Client: The target is 7,8-dihydroneopterin aldolase from the PVC group: MESKMDRIFIVDLKVMSLIGVYPEERESPQPLLINVALSCDLHAAGQSDVLEDTIDYHQLERSIVALVEESQVELLEVLAEQIAVLGLADMRVKEVVVRIEKTGALDASRAAAVEVIREQR

The starting nanobody, numbered sequentially along its chain, is: QVQLVETGGGLVQPGGSLRLSCTASGFTIKGQDMTWYRQAPGKQRELVAVIDGQVGSTNYTDSVRGRFTISRDNTKNMVYLQMNSLKPEDTAVYYCNVSGSRSWGQGTQVTVSS

Predicted starting complex, target first:
């Protein structure tokens, strides 16, 4: 049985980050393209028109940018896990999907990417 | 001027506990997501815990889940990190942060050693 739930998206967030294992990657930030999907019930906010009934995605975006810009981790998987921790901080989020693309990482492909899916505890 | 001051660090034996405090000035933490990060010698700064500004719920990295508790007191403008069952791997300088701010305090040193 598939569960259907409303979602909020942070779409195509572009952030420069030190990422990767090669020496040249450790010296120059690269663009990452980040997409986040937050599964949560949007019905109440759609009726009330009150910010308290929805997720403040602006704060989340700011936190993701600060985390990623100041990161020196080597693997995309590590960033994706940390972004998922941030995305699930609001207990009304039931699931977060984090996708990170490293555009230029491959010779014959547009990007290398990871996607993590994490459920609220 | 926005400032965050971390206190409460110290030397503790494995299995011990410490309570860190973060005092905010120049802004109110009410409504803001607050985080703790840590940085061990020779390692990258890593996320530890987050407390949501809207509903006050929390999340943690797996390495500290069940041992650390983030909390807040909006009336005192403070954030806390209660650290229990400390391990040598928890040795680091701990920093608090507000809602994606790029301003960092000096941090507070936690050393877990026998």
């Amino acid at each position: 049985m598939e569960s259907k739930m409303d979602r909020i998206f942070i779409v195509d967030l572009k952030v420069m980050s030190l990422i990767g294992v090669y020496p040249e990657e450790r010296e120059s930030p690269q663009p990452l393209l980040i997409n986040v999907a937050l599964s949560c019930d949007l019905h109440a906010a759609g009726q009330s028109d009150v910010l308290e009934d929805t997720i403040d995605y602006h704060q989340l975006e700011r936190s993701i940018v600060a985390l990623v810009e100041e990161s020196q981790v080597e693997l995309l998987e590590v960033l994706a896990e940390q972004i998922a921790v941030l995305g699930l901080a609001d207990m009304r989020v039931k699931e977060v999907v984090v996708r990170i693309e490293k555009t230029g990482a491959l010779d014959a492909s547009r990007a290398a990417a990871v996607e993590v899916i994490r459920e609220q505890r | 001027q926005v400032q965050l001051v971390e206190t409460g660090g110290g030397l503790v034996q494995p299995g011990g506990s410490l309570r860190l405090s973060c005092t905010a000035s120049g802004f109110t933490i009410k409504g803001q997501d607050m985080t703790w990060y840590r940085q061990a010698p020779g390692k990258q700064r890593e996320l530890v815990a987050v407390i949501d500004g809207q509903v006050g719920s929390t999340n943690y990295t797996d390495s500290v889940r069940g041992r650390f508790t983030i909390s807040r007191d909006n009336t005192k403008n403070m954030v806390y990190l209660q650290m229990n069952s400390l391990k040598p791997e928890d040795t680091a300088v701990y920093y608090c942060n507000v809602s994606g701010s790029r301003s960092w305090g000096q941090g507070t040193q936690v050393t877990v050693s026998s």

Consultant: Every structure and outcome here is computed, and none comes from measurement.

Client: Is a binder with Gly31Lys, Asp52Gly, Thr58Leu and Arg102Lys going to bind the target worse?

Consultant: Yes, far worse, by prediction. Lys102 keeps a salt bridge to target Glu69, and Lys31 adds one to target Glu52. But Gly52 stops packing against target Ala89 and Asp90, and binder Gln54 loses three hydrogen bonds to the target backbone. Those CDR2 losses may outweigh the gain. The starting design remains the template.

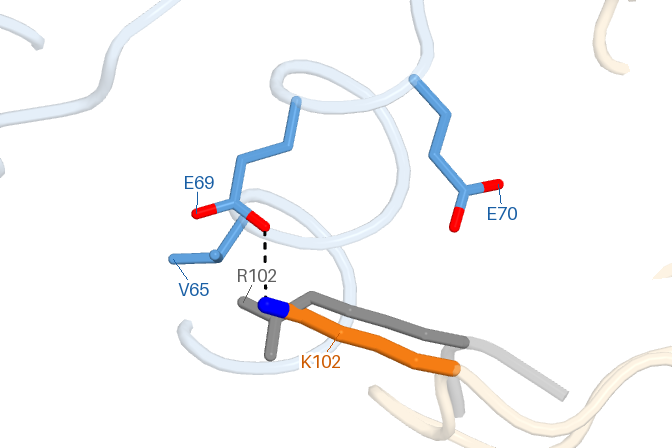
Arg102Lys near target Val65, Glu69 and Glu70, with the old side chain gray, the new one orange and target residues blue. Each close-up shows one of several predicted models, with close polar atoms joined by dashes; only those that persist from model to model count as bonds in the text.

Client: Asp52Asn, Gly53Ser, Gln54Pro and Ser99Leu: keep or toss?

Consultant: Toss; predicted binding is far worse, with no reliable placement on the target. Proline cannot reproduce Gln54's hydrogen bonds to the backbone of target Leu51, Thr54 and Asp56, which makes it one suspect among four.

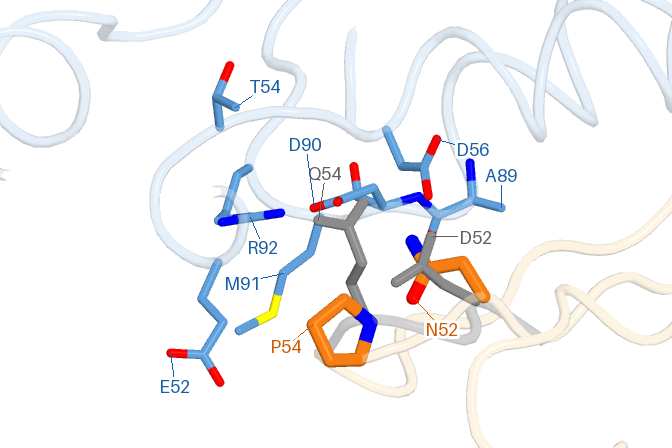
Gln54Pro and Asp52Asn overlaid on the template's pose, near target Asp56, Ala89 and Asp90.

Client: What does Gly31Tyr do to target engagement?

Consultant: It probably weakens it greatly, leaving the pose uncertain. Gly31, in CDR1, hydrogen-bonds to target Gln59 through its backbone. Tyrosine might alter the loop's shape, but the contacts do not explain the loss.

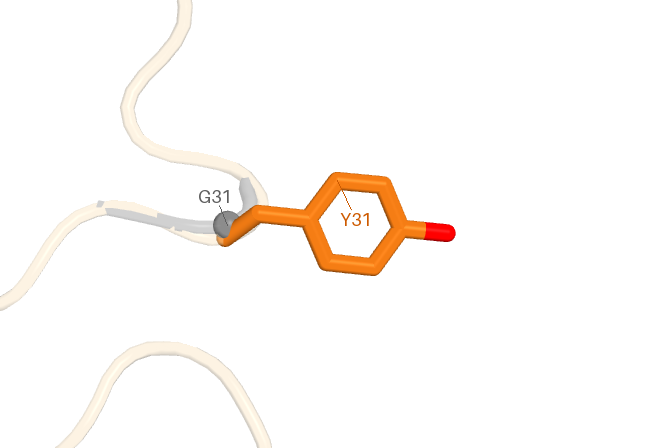
Gly31Tyr overlaid on the template's pose, with no target residue close enough to draw.

Client: Will Val55Asp bind worse?

Consultant: Yes, far worse in the model, which finds no dependable pose. Val55, in CDR2, rests against target Asp90 and Arg92. Aspartate gives up that nonpolar surface and puts a negative charge near Asp90, which Arg92 apparently cannot offset.

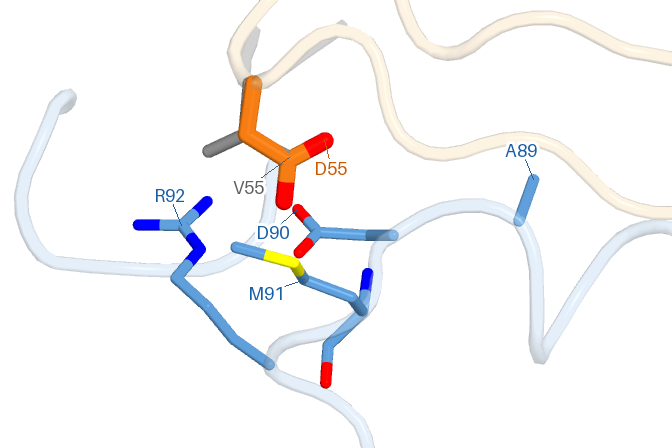
Val55Asp overlaid on the template's pose, near target Asp90 and Arg92.

Client: Keep or toss Gln54Leu?

Consultant: Toss; computed binding falls sharply and the pose becomes unclear. Leucine is similar in size but has no amide to bond with the target backbone. Since this change stands alone, it suggests that the site needs glutamine's polar tip.

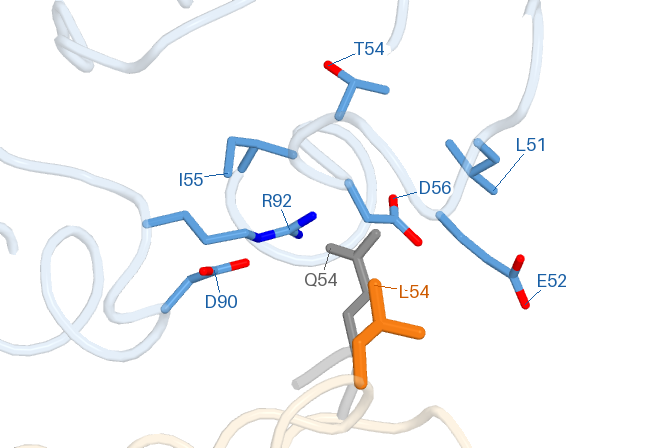
Gln54Leu overlaid on the template's pose, near target Leu51, Thr54 and Asp56.

Client: Predict the consequence of Gly31Tyr, Gln32Glu, Ser99Asp and Arg102Ser.

Consultant: Probably much weaker engagement, without a trustworthy pose. In CDR3, Ser99 was hydrogen-bonded to target Gln59, and Arg102 paired with target Glu69. Gly31Tyr already does badly alone, so we learn little about the other three.

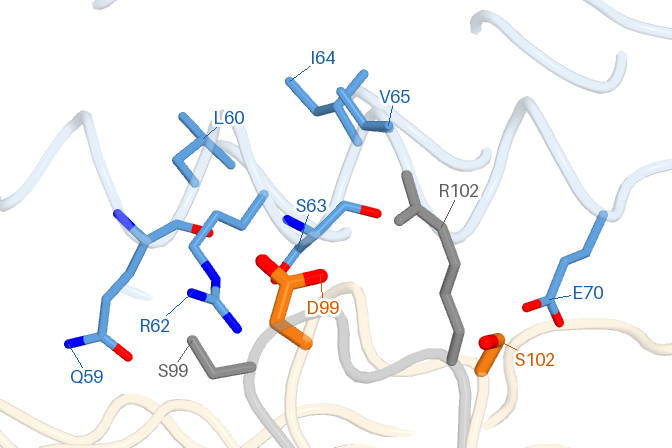
Arg102Ser and Ser99Asp overlaid on the template's pose, near target Gln59, Arg62 and Glu70.

Client: Are Val55Leu, Ser57Arg, Thr58Val and Ser99Thr going to hurt binding?

Consultant: Yes, badly, the prediction says, and no convincing complex forms. Ser57, in CDR2, hydrogen-bonds to the backbone of target Ala89 and Met91. Arginine may be too long for that spot, though its effect is not isolated.

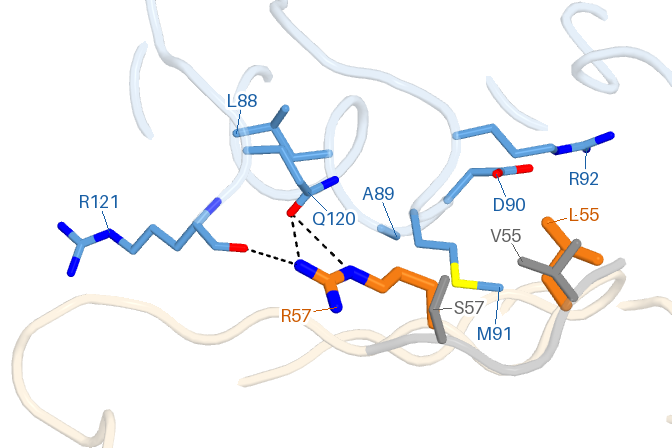
Ser57Arg and Val55Leu near target Ala89, Met91 and Arg92.

Client: Gln32Tyr, Asp33Ser, Ser57Gly and Arg102Tyr: keep or toss?

Consultant: Toss; modelled binding worsens. Tyr102 replaces the salt bridge to target Glu69 with a hydrogen bond and packs against target Ala66. However, Ser33 no longer packs against target Gln59, and Gly57 lacks the hydroxyl that bonded to the target backbone. Either loss could contribute.

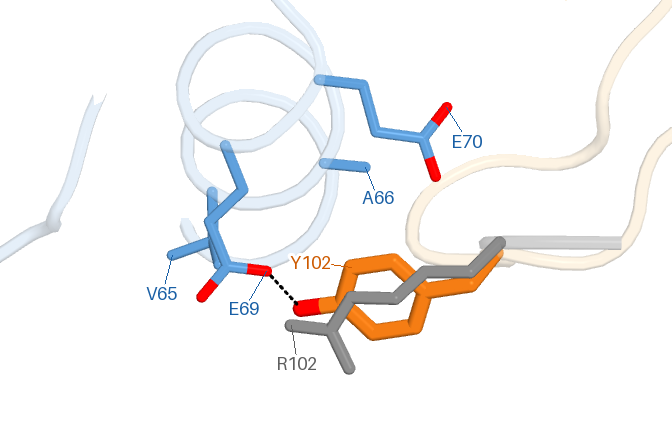
Arg102Tyr near target Ala66, Glu69 and Glu70.

Client: What do you expect from Asp33Tyr?

Consultant: Probably stronger engagement, so this becomes the template. Tyr33, in CDR1, keeps the backbone hydrogen bond to target Gln59 and extends its packing to Leu60 and Ser63. Binder Ser99 also settles against target Arg62 and Ser63. Covering more of this helix seems to outweigh the hydrogen bonds lost at binder Gly31 and Gln54.

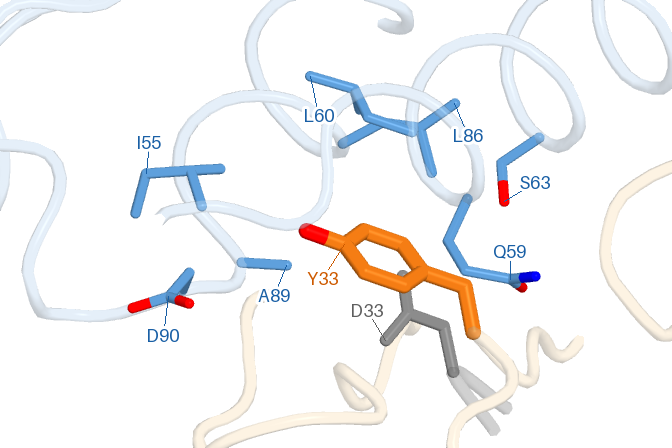
Asp33Tyr near target Gln59, Leu60 and Ser63.

Client: Will Gly31Asn, Asp52Asn, Gln54Pro and Val55Asn bind worse than that?

Consultant: Yes, worse, as computed. Asn52 and Asn55 both hydrogen-bond to target Asp90, but Pro54 only grazes target Asp56. Binder Ser57 loses both bonds to the target backbone, and Tyr33 its bond to target Gln59. The new bonds apparently fail to compensate.

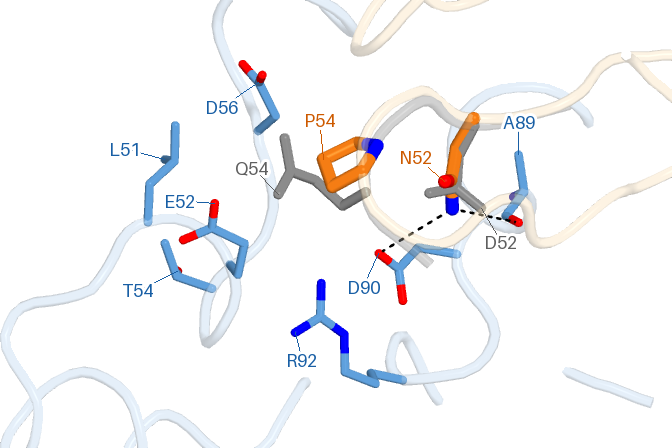
Asp52Asn and Gln54Pro near target Asp56, Ala89 and Asp90.

Client: Keep or toss Gly31Ser, Tyr33Thr, Val50Ile and Ser99Thr?

Consultant: Toss; predicted binding drops steeply, with no settled pose. Threonine lacks Tyr33's reach along the helix, and isoleucine might crowd Val50's seat on target Val85, Leu86 and Ala89. Neither explanation is tested separately.

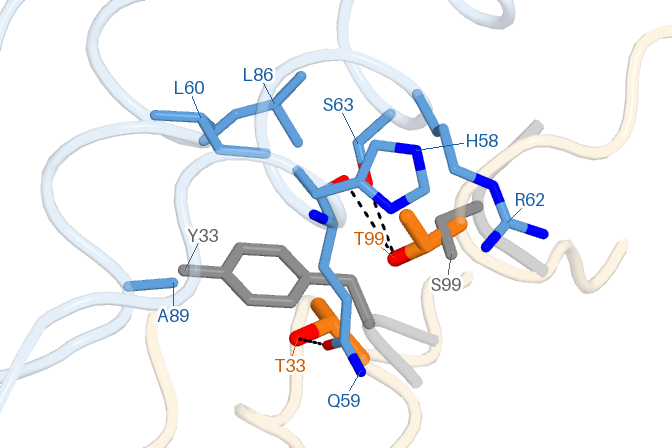
Tyr33Thr and Ser99Thr near target Gln59, Arg62 and Ser63.

Client: Predict the effect of Gln32Glu, Tyr33Asp, Asp52Asn and Ser99Ala.

Consultant: Probably stronger engagement, and all four enter the template. Asn52 still packs against target Ala89 and Asp90, without the repulsion between two aspartates. Ala99 trades hydrogen bonding for packing on target Gln59, Glu32 lies near target Arg62, and binder Gln54 regains bonds to the target backbone. Charge relief plausibly helps, but the gain belongs to the group, and it comes despite losing the tyrosine's packing.

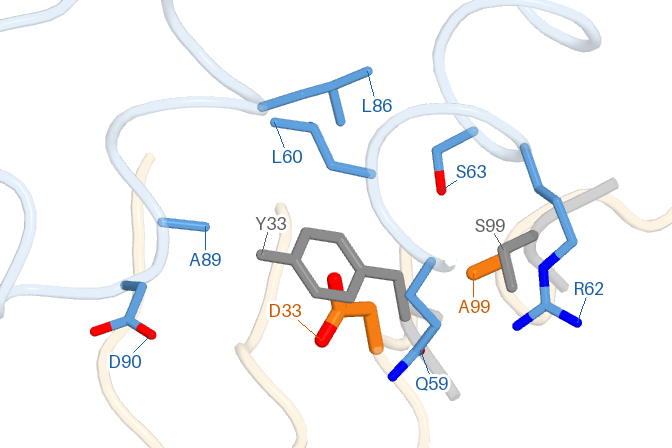
Tyr33Asp and Ser99Ala near target Gln59, Leu60 and Arg62.

Client: Is a candidate with Lys30Ser, Gln54Arg, Val55Asn and Ala99Asp going to bind worse?

Consultant: Yes, far worse by prediction, and its placement is unresolved. Gln54 was hydrogen-bonded to target Arg92 as well as the target backbone, so arginine could bring like charges together. Val55's nonpolar packing is also given up.

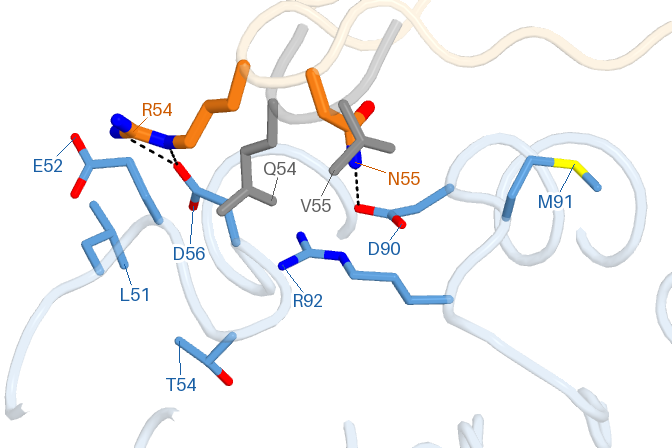
Gln54Arg and Val55Asn near target Asp56, Asp90 and Arg92.

Client: Gly31Leu, Asp33Ile, Gly100Lys and Ser101Val: keep or toss?

Consultant: Either; modelled binding is about the same, so the template stays. Ile33 reaches target Leu60 and Ser63, as tyrosine did, while Lys100 and Val101 make no lasting contact. Binder Leu47 loses packing on target Leu86, and Gln54 on target Asp56, perhaps cancelling the gain.

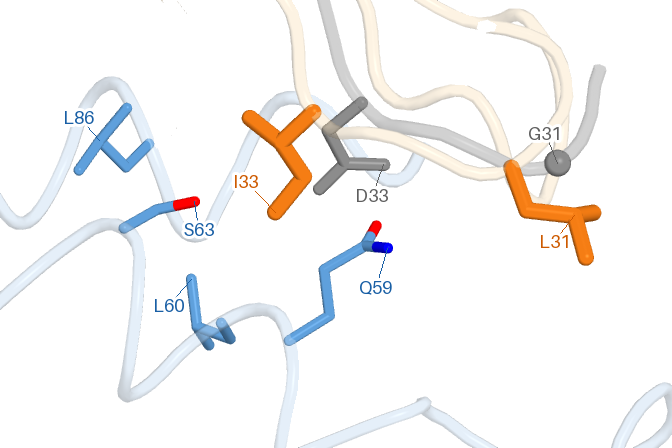
Asp33Ile and Gly31Leu near target Gln59, Leu60 and Ser63.

Client: What follows from Gly53Ser alone?

Consultant: Probably no real change in engagement, and it is not adopted. Where glycine had no stable contact, serine hydrogen-bonds to target Gln59. But binder Gly31 loses its bond to that residue, and Gln54 its bond to target Arg92, so it looks like an even trade.

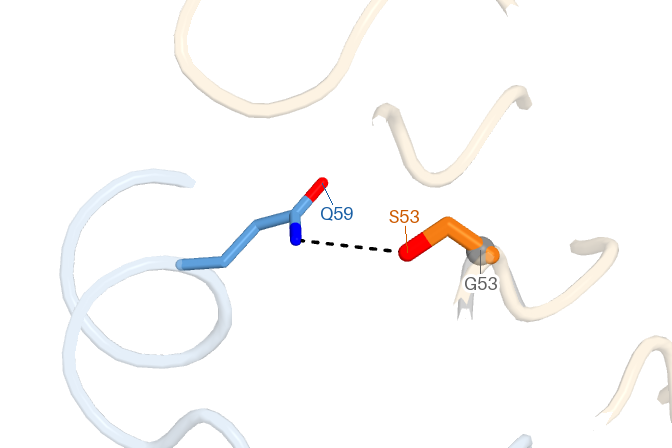
Gly53Ser near target Gln59.

Client: Will Gly31Asp, Asp33Thr, Gln54Pro and Arg102Ser weaken binding?

Consultant: Yes, greatly, in the model. Thr33 adds a hydrogen bond to target Gln59, but Pro54 forfeits glutamine's whole network and Ser102 loses the salt bridge to target Glu69. Binder Val55 and Trp104 also lose contacts. The position 54 loss fits the earlier pattern, though it is not isolated here.

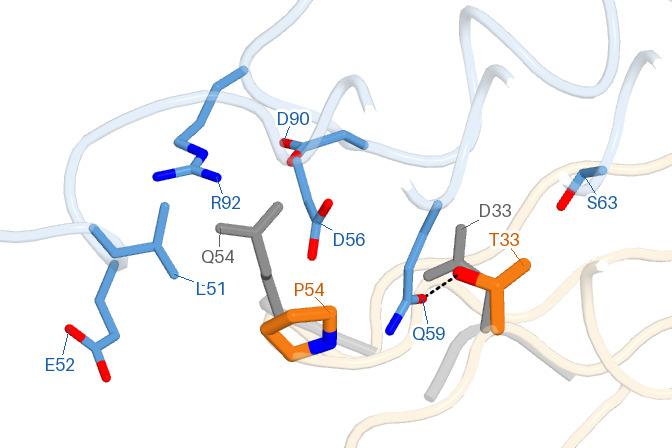
Gln54Pro and Asp33Thr near target Asp56, Gln59 and Arg92.

Client: Keep or toss Gly31Asp, Gly53Ser, Gly100Leu and Ser101Gly?

Consultant: Keep; predicted binding improves, making this the template. Asp31 and Ser53 now hydrogen-bond to target Gln59 together. Binder Leu47 gains a backbone bond to target Gln82, and Ala99 packs against target Arg62, although Arg102 loses its salt bridge. Leu100 and Gly101 make little or no contact and may act through loop shape. Gly53Ser alone was neutral, so the other changes seem to matter.

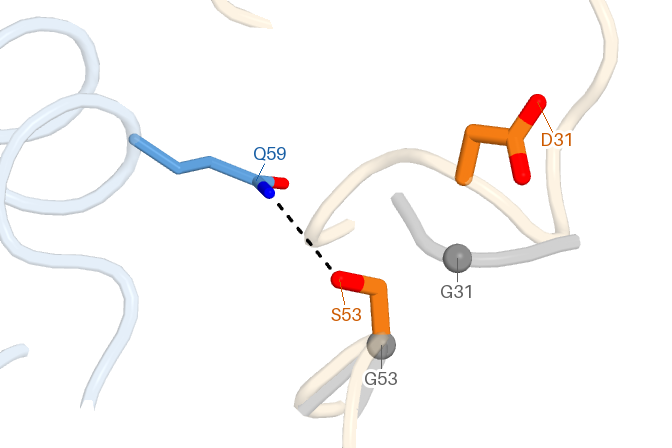
Gly31Asp and Gly53Ser near target Gln59.

Client: Which design is best overall?

Consultant: That last candidate, predicted to bind far better than the start, with a confidently modelled interface. It carries Gly31Asp, Gln32Glu, Asp52Asn, Gly53Ser, Ser99Ala, Gly100Leu and Ser101Gly.

Its sequence is: QVQLVETGGGLVQPGGSLRLSCTASGFTIKDEDMTWYRQAPGKQRELVAVINSQVGSTNYTDSVRGRFTISRDNTKNMVYLQMNSLKPEDTAVYYCNVALGRSWGQGTQVTVSS

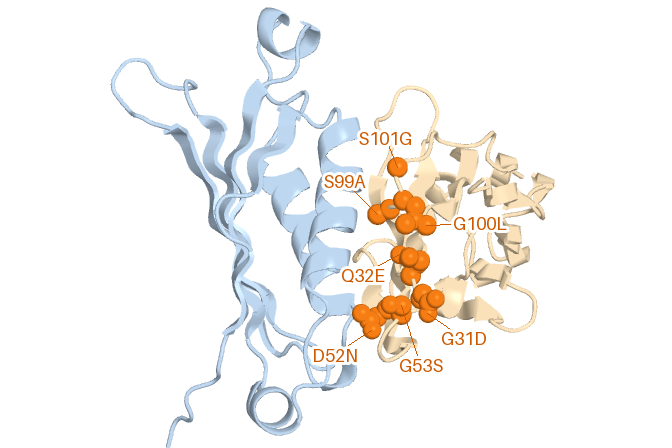
The final complex, with the target pale blue, the binder pale orange and side chains that differ from the start as orange spheres.

Client: What does this target want from a binder?

Consultant: The predictions favor a CDR2 with Gln54 bonding to the backbone of target Leu51, Thr54 and Asp56, Val55 resting on target Asp90 and Arg92, and a small hydroxyl at 57 for the backbone of target Ala89 and Met91. Neutral Asn52 appears to suit the spot beside target Asp90.

Target Gln59 takes hydrogen bonds from binder Ser53 and the backbone at 31 and 33, while target Arg62 meets binder Glu32 and a small Ala99. Position 33 accepts aspartate or a larger side chain that packs along the helix. Nonpolar Leu47 and Val50 cover target Val85, Leu86 and Ala89, and framework Tyr37 and Trp104 lie against target Leu67 and Glu70.

The predictions argue against tyrosine at 31, aspartate at 55, and replacing Gln54, since every candidate that does so fares worse. They also disfavor adding a salt bridge or hydrogen bond at the expense of CDR2's hold on the target backbone.